# Mutating an antibody against an ABM domain protein

The target was an ABM domain-containing protein from Micromonosporaceae: MLTLINEFTVTGDVDEFLAVLEDFNKYMSTQPGSGGYRLLRSTRRPGVFVELADWESAEAHQAAVRSEGFLPLVARLRPLVEKSVPDLYETLRVEETVAG

The starting antibody Fv, with each chain numbered sequentially: VH: QVQLQESGPGLVKPSETLSLTCTVSGGSISNGISFWGWIRQPPGKGLEWIGSIYYSGRTYYNPSLKSRVTISVDTSKNQFSLKMNSMTAADTAVYYCARRRLRPIDNSLLSFTLAFDYWGQGTLVTVSS VL: QSALTQPPSVSGAPGQRVAISCTGSSASIESDEGVHWYQQLPRTAPKLLIYGNSNRPSGVPDRFSGSQSGTSASLVITGLQPEDEADYFCQSYDKKLNAEVFGTGTKVTVL

Predicted structure:
């Protein structure tokens, strides 16, 4: 399981960004090897968001970004954000709290 | 090959409304990775972006012109249009329509920009009484 | 005041190198859409020459190159040819103006 991390700095309308990103996440969730995602907003920097999305493998992620629906979603998102350079990360450590 | 052609009146009276249409041929305006723009160039001067439209109807305007500009799209006719109110002599210019297309930067799969890759030939609009 | 400033003209003999600067700000030149360059031959529409600072579309000769450093971008023409005589415009998004902006333009003259 790999995690894609993507930081967005929104330069357009934030409500529009969130709506477009929701469509983006719904589409990517249908792709083979897609895991869950979390969308985070910076508490200190207005307009900054981070997405964490899980993928079974780099190959699954690559197939998703080459799929027919990917580029039109990028086109809708691009005017609303500064360029980002997402990357795939391996999880090295997880510490879970034991429920009582 | 995608081609763009401006059409509309070449002469507009002061205070009246300019109405131009761009016809897209050789490709569909309902293109999910393209935006359709208007740019103008006063004679002997530089270029000014007026605005752009995505085929869904979402518009992007130059804030300096936004109060008097409306851009619209008609996907059934493969056309998009410019309406500019309250024309003055300062608005005399060649008006271009152009396609602004999503393009990869470098060889990265996830770095993209938008650039005006196809332009119409332009149409001169003169504002004179 | 223009957001992107270019020299009004540059000139060179055939075969020489000319460079065209495009000076702006962190809001324009350092914007992440990058700087695009357009060639406008006399009495014609602009043509995309360089996009995203340094990328050439198919069909643009490799004697044209672009770069960006700080609040300035540059278009370089090597091996200058008579057909390169044209006006050249840089273009970027300016996040203070919230607009696509074009540079003031540079006329290249081939001597």

All structures here were computed, and every change in binding reflects a model's assessment of the predicted interface, not a measurement.

## Around the target's R78 and its helix

The first candidate, heavy F112Q + light D32W, was a large loss for predicted engagement of the target. In the starting design, F112 in CDR-H3 lay against the target's L71 and V74, and D32 in CDR-L1 formed a salt bridge with its R78. The pair gave up both a hydrophobic contact and a charge pairing, and the model could no longer place the antibody reliably. Either mutation might have been responsible.

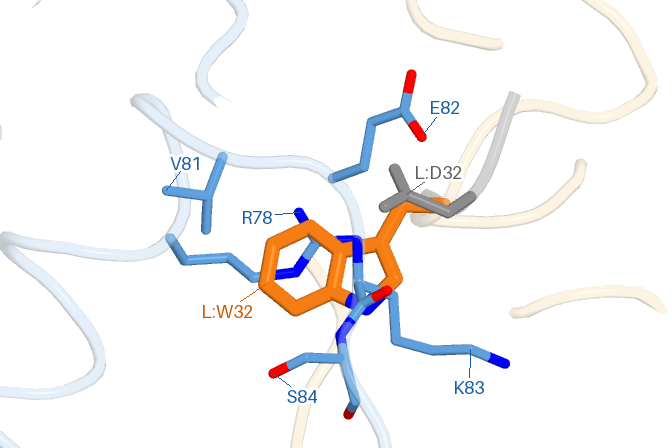
Light D32W laid onto the starting pose near R78, E82 and K83, with the old side chain gray, the new one orange and target residues blue. In every panel, a dashed line is a polar contact in that particular model; a bond that most other predictions lack is treated as absent in the text.

Heavy Y54L + light D32L was predicted to come out far behind the incumbent, still the starting design. Y54 in CDR-H2 had rested against the target's R76, where an aromatic ring suits arginine's flat, charged end. Leucine offered neither that ring nor the charge that light D32 had presented to R78, and no dependable pose emerged.

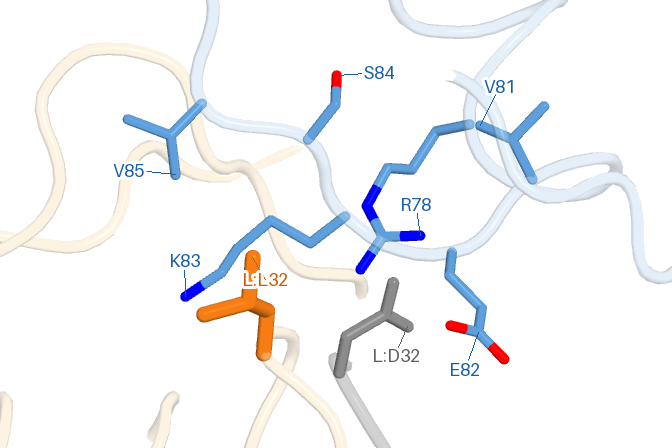
Light D32L laid onto the starting pose, beside target R78 and V81 through V85.

Grafting on heavy F35Y + heavy S108T improved the modelled grip, and this candidate became the incumbent. F35 in CDR-H1 had touched the target's A75 and P79. Tyrosine kept the P79 contact and added a hydrogen bond to the A75 backbone, while light E33 gained a salt bridge with R78. Position 108 in CDR-H3 had no lasting contact before or after. The new hydroxyl at 35 was a plausible cause, though the two mutations were not separated.

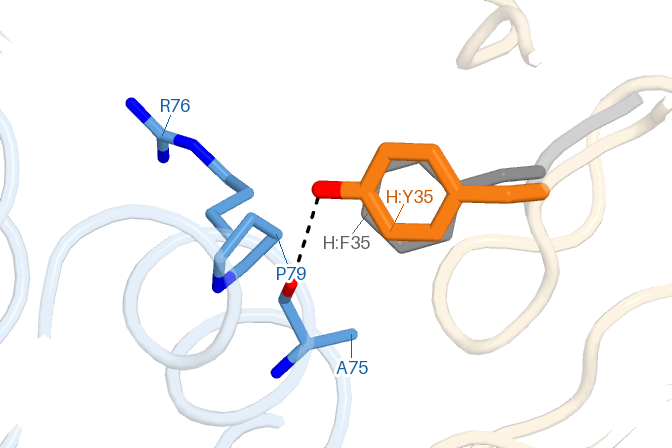
Heavy F35Y beside target A75, R76 and P79.

For heavy I33S + heavy I105S, the predicted outcome was a steep loss. I33 in CDR-H1 had covered the target's L71 and P72, a nonpolar patch that small, polar serine would cover poorly. I105 in CDR-H3 had made no persistent contact. With both replaced, the complex could not be modelled with confidence.

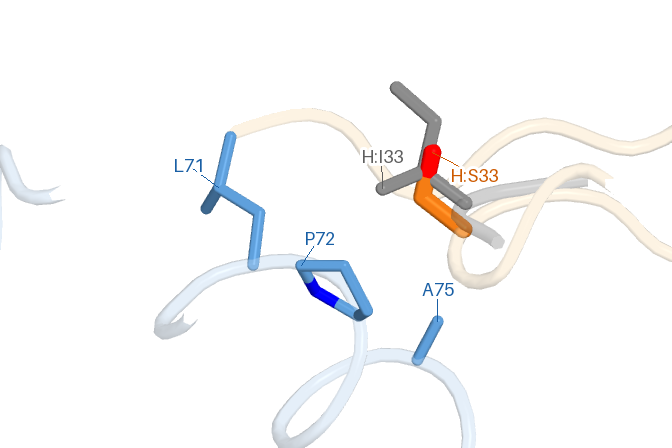
Heavy I33S laid onto the incumbent's pose, near target L71, P72 and A75.

Heavy L102F fell far behind the incumbent in the prediction. L102 in CDR-H3 had nestled among L71, V74 and A75 on the target's helix. Phenylalanine was hydrophobic too, yet left no convincing pose, suggesting that this spot had little room for a larger, rigid ring.

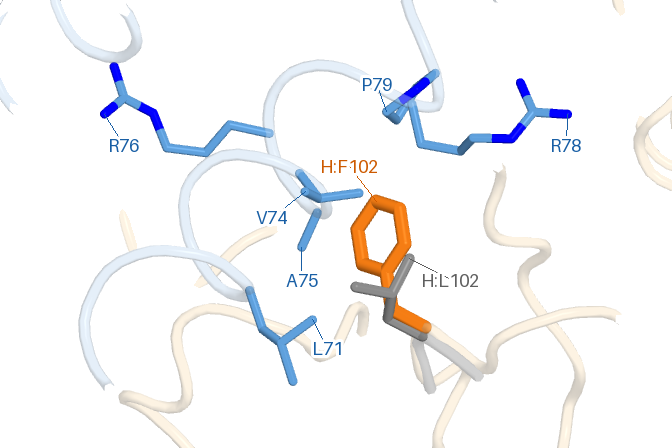
Heavy L102F laid onto the incumbent's pose, near target L71, V74, A75 and R78.

Adding heavy R58Q + light E33D greatly loosened the computed grip. R58 in CDR-H2 had formed a salt bridge with the target's E16, and E33 in CDR-L1 another with R78. Glutamine removed the first charge, while aspartate kept the second on a shorter reach. Both pairings may have suffered, but without a reliable pose their shares were unknown.

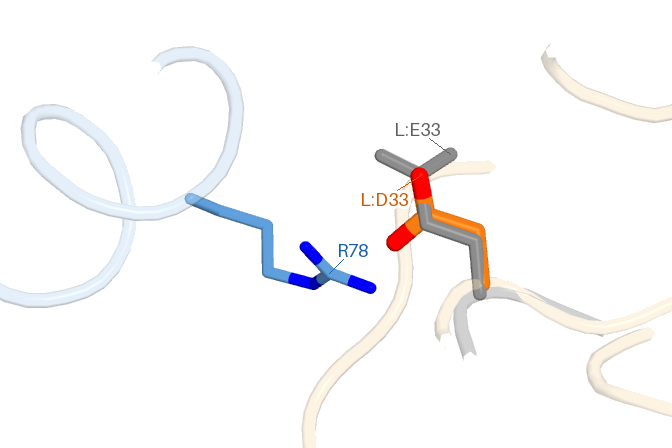
Light E33D laid onto the incumbent's pose, next to target R78.

The modelled result of heavy Y35P + light D32V was a heavy loss. The antibody adopted a different pose, in which proline at heavy 35 had no steady partner in place of the target's A75 and P79. Valine at light 32 lay against F70 and L71, whereas aspartate had paired with R78. Removing polar anchors from both chains may have let the antibody shift.

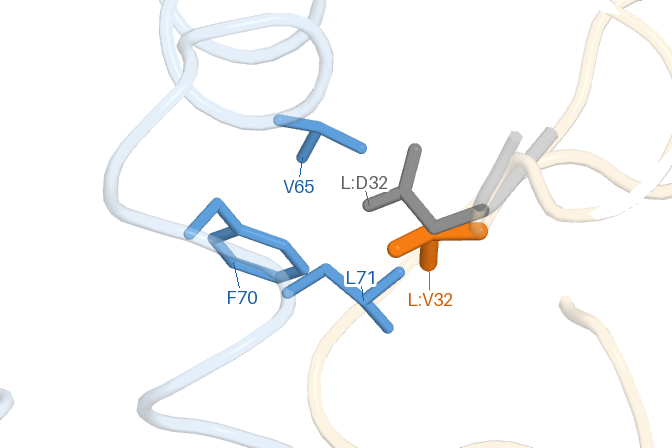
Light D32V near target V65, F70 and L71, with the old binder laid onto the new pose.

## CDR-H3 and the aromatic side chains

Heavy N107L was expected to trail the incumbent. Neither side chain at this CDR-H3 position held a contact with the target. Elsewhere, heavy L110 picked up the target's V65, but light D32 lost its salt bridge to R78 and light E33 stopped lying against that arginine. A change in loop shape could have disturbed them, though the contacts did not show how.

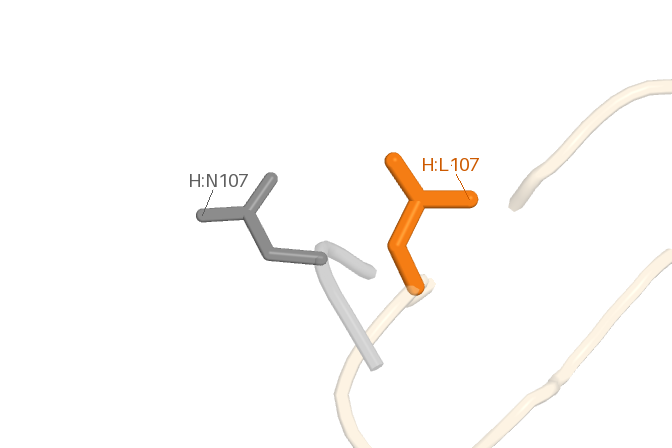
Heavy N107L, with no target residue close enough to draw.

Heavy Y54W + heavy L102Y sharply weakened the predicted hold. Both enlarged a contacting side chain, one beside the target's R76 and the other among L71, V74 and A75, and no trustworthy pose resulted. Crowding at 102 would fit the earlier phenylalanine result, so this candidate said little about tryptophan at 54.

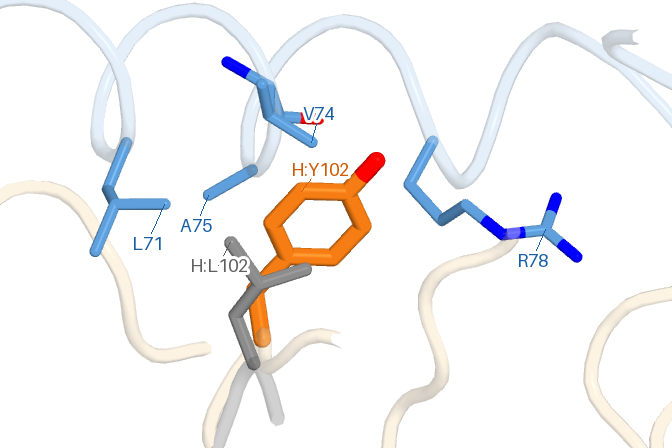
Heavy L102Y laid onto the incumbent's pose, near target L71, V74, A75 and R78.

With heavy Y35F + heavy Y54H, computed engagement dropped a long way. Reverting 35 removed the hydroxyl that had bonded to the target's A75 backbone, and histidine offered R76 a smaller, more polar ring. The model found no secure placement. Since the starting design had docked with F35, suspicion fell more on histidine or on the combination.

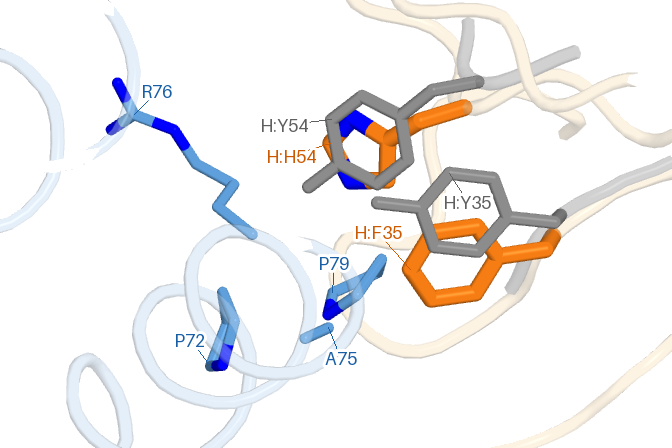
Heavy Y35F and Y54H with target P72, A75, R76 and P79.

Heavy R100L came out behind the incumbent in the model. R100 in CDR-H3 had no regular target contact, and leucine only grazed R78. Light Y93 and light E100 gained contacts with R78, but heavy F112 lost its backbone hydrogen bond to it, heavy L102 lost A75 and heavy L114 lost P79. In this background, the rearrangement apparently cost more than it returned.

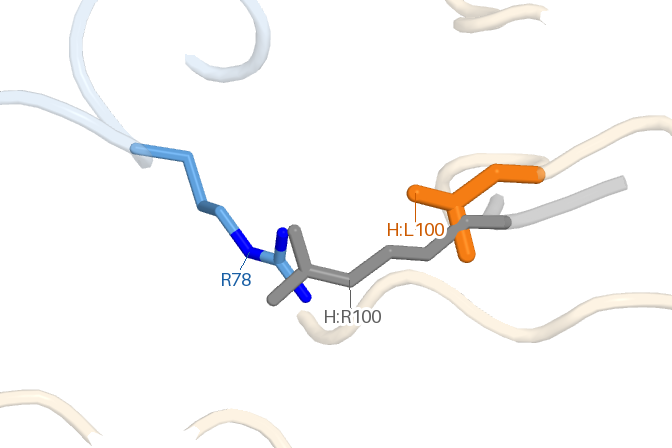
Heavy R100L near target R78.

## The light chain and the target's strand

Grafting heavy R103L + light Y93K onto the incumbent tightened its predicted grip, and both mutations were carried forward. Y93 in CDR-L3 had no stable contact, whereas lysine hydrogen-bonded to the target's T11 and to the backbone of P79. A long, flexible donor could plausibly reach oxygens that the ring could not. Position 103 in CDR-H3 stayed without a steady partner, though an indirect contribution could not be excluded.

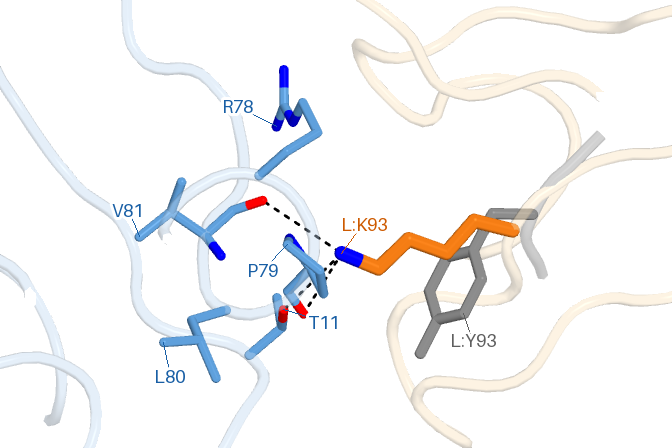
Light Y93K with target T11 and R78 through V81.

The outcome of light D32K was a loss in predicted engagement. Aspartate had bridged to the target's R78 while sitting close to the like-charged E82. Lysine removed that repulsion and kept a backbone hydrogen bond with E82, but gave up the salt bridge and a hydrogen bond to the K83 backbone. Complementing R78 seemed to matter more than accommodating E82.

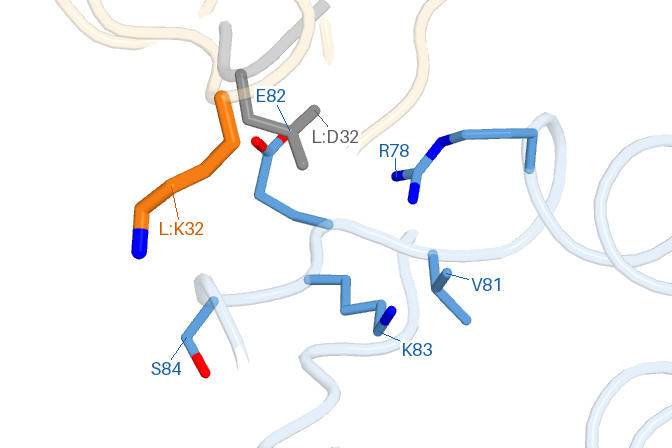
Light D32K beside target R78, E82 and K83.

Heavy Y35D + light S31P was computed to land well behind the incumbent, by a large margin. Aspartate removed the ring that had covered the target's A75 and P79, putting a charge against nonpolar surface. S31 in CDR-L1 had only brushed E82, but proline could have distorted the loop carrying D32 and E33. No reliable pose was available to distinguish these explanations.

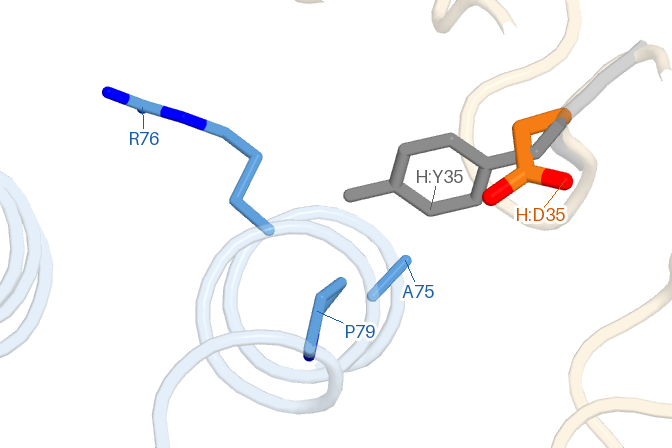
Heavy Y35D laid onto the incumbent's pose, near target A75, R76 and P79.

Introducing heavy Y54H + light N98D severely loosened the modelled grip, leaving the pose uncertain. Histidine again replaced the tyrosine against the target's R76. N98 in CDR-L3, which had skimmed T11, G12 and P79, acquired a negative charge. Every candidate that altered Y54 had fared badly, which hinted at a preference for tyrosine, but each had carried a second mutation.

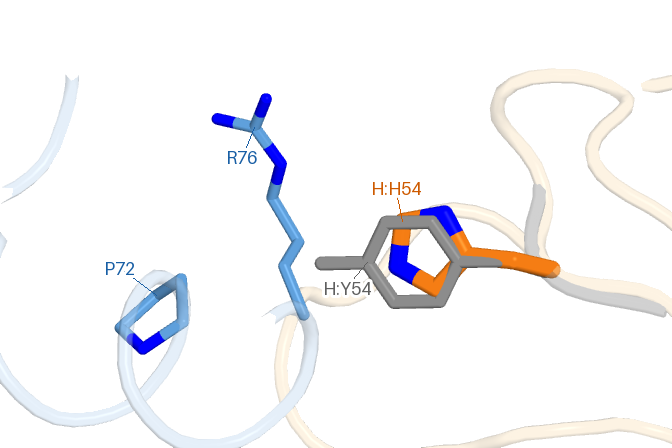
Heavy Y54H laid onto the incumbent's pose, near target P72 and R76.

## The heavy chain along the target's helix

Heavy F112E brought a large loss in computed engagement. Phenylalanine had spread across the target's F70, L71 and V74. Glutamate kept V74 and the backbone hydrogen bond to R78, and even formed salt bridges with R78 and K83, but it let go of F70 and L71. Light K93 also lost its bond to P79. New charge pairs were evidently a poor trade for covering this hydrophobic patch.

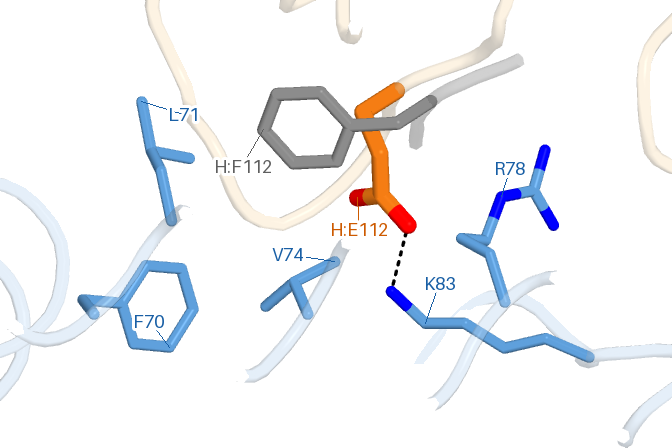
Heavy F112E among target F70, L71, V74, R78 and K83.

On its own, heavy I33S was predicted to rank behind the incumbent. Serine made only glancing contact with the target's L71, P72 and A75, where isoleucine had sat firmly against the first two. Heavy L110 gained a contact with H61, without making up the difference. This isolated a cost of I33S, probably lost nonpolar coverage. The drop was milder than with I105S alongside, though the incumbent had changed too.

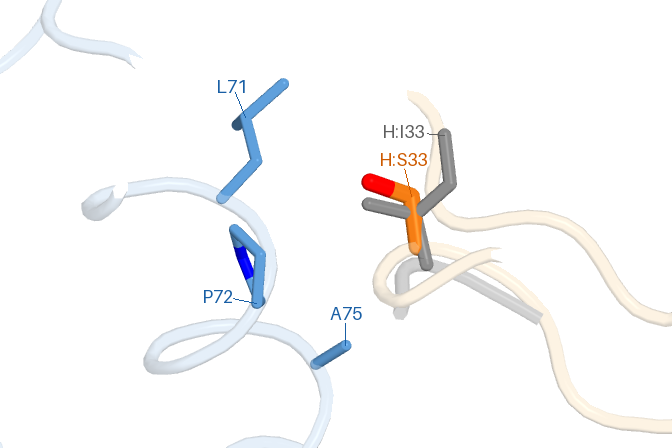
Heavy I33S beside target L71, P72 and A75.

Grafting heavy R100L onto the current incumbent improved the predicted grip, and it was kept. Neither arginine nor leucine held a target contact here. Heavy L110 gained a backbone hydrogen bond to the target's K83, and light K95 reached T11. Against that, K95 sat near the like-charged R78 and lost some contact with E82, and light K93 lost its bond to P79. The same mutation had hurt before heavy R103L + light Y93K arrived, so its effect appeared to depend on that background, for reasons the contacts left unclear.

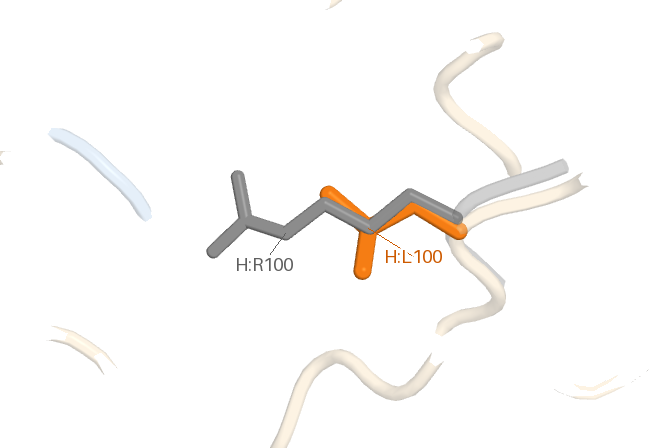
Heavy R100L, with no target residue near enough to be shown.

## What the target wants

The best design carried heavy F35Y + R100L + R103L + S108T and light Y93K. Its predicted binding was far better than the start's, with a confidently modelled interface.

Its sequence was: VH: QVQLQESGPGLVKPSETLSLTCTVSGGSISNGISYWGWIRQPPGKGLEWIGSIYYSGRTYYNPSLKSRVTISVDTSKNQFSLKMNSMTAADTAVYYCARLRLLPIDNTLLSFTLAFDYWGQGTLVTVSS VL: QSALTQPPSVSGAPGQRVAISCTGSSASIESDEGVHWYQQLPRTAPKLLIYGNSNRPSGVPDRFSGSQSGTSASLVITGLQPEDEADYFCQSKDKKLNAEVFGTGTKVTVL

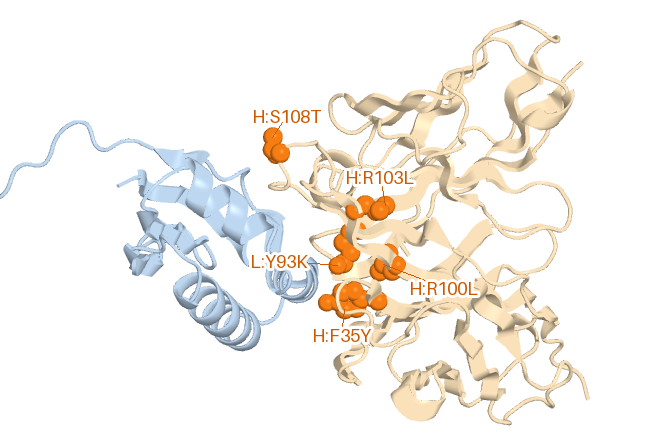
The final complex, with the target pale blue, the binder pale orange and side chains that differ from the start as orange spheres.

The predictions favored well-fitted hydrophobic cover for the target's helix from F70 to A75: isoleucine at heavy 33, leucine at heavy 102 and phenylalanine at heavy 112. Tyrosine at heavy 35 added a hydrogen bond to the A75 backbone while covering P79, which heavy Y60 also touched. Keeping heavy Y54 against R76 and heavy R58 paired with E16 looked prudent, though neither was changed alone.

Around the target's R78, the predictions favored acidic side chains at light 32 and 33, with the firmer evidence for D32. Light K95 supplied a positive partner for E82. Lysine at light 93 arrived with a gain, but its hydrogen bonds were not a steady feature of the final interface, and leucine at heavy 100 helped only once heavy L103 and light K93 were present.

The computed results argued against an aromatic ring at heavy 102, a small polar residue at heavy 33, a negative charge at heavy 112 and a positive one at light 32. They also favored caution at CDR-H3 positions with no target contact, such as heavy 100 and 107, where a mutation could shift contacts elsewhere in the interface.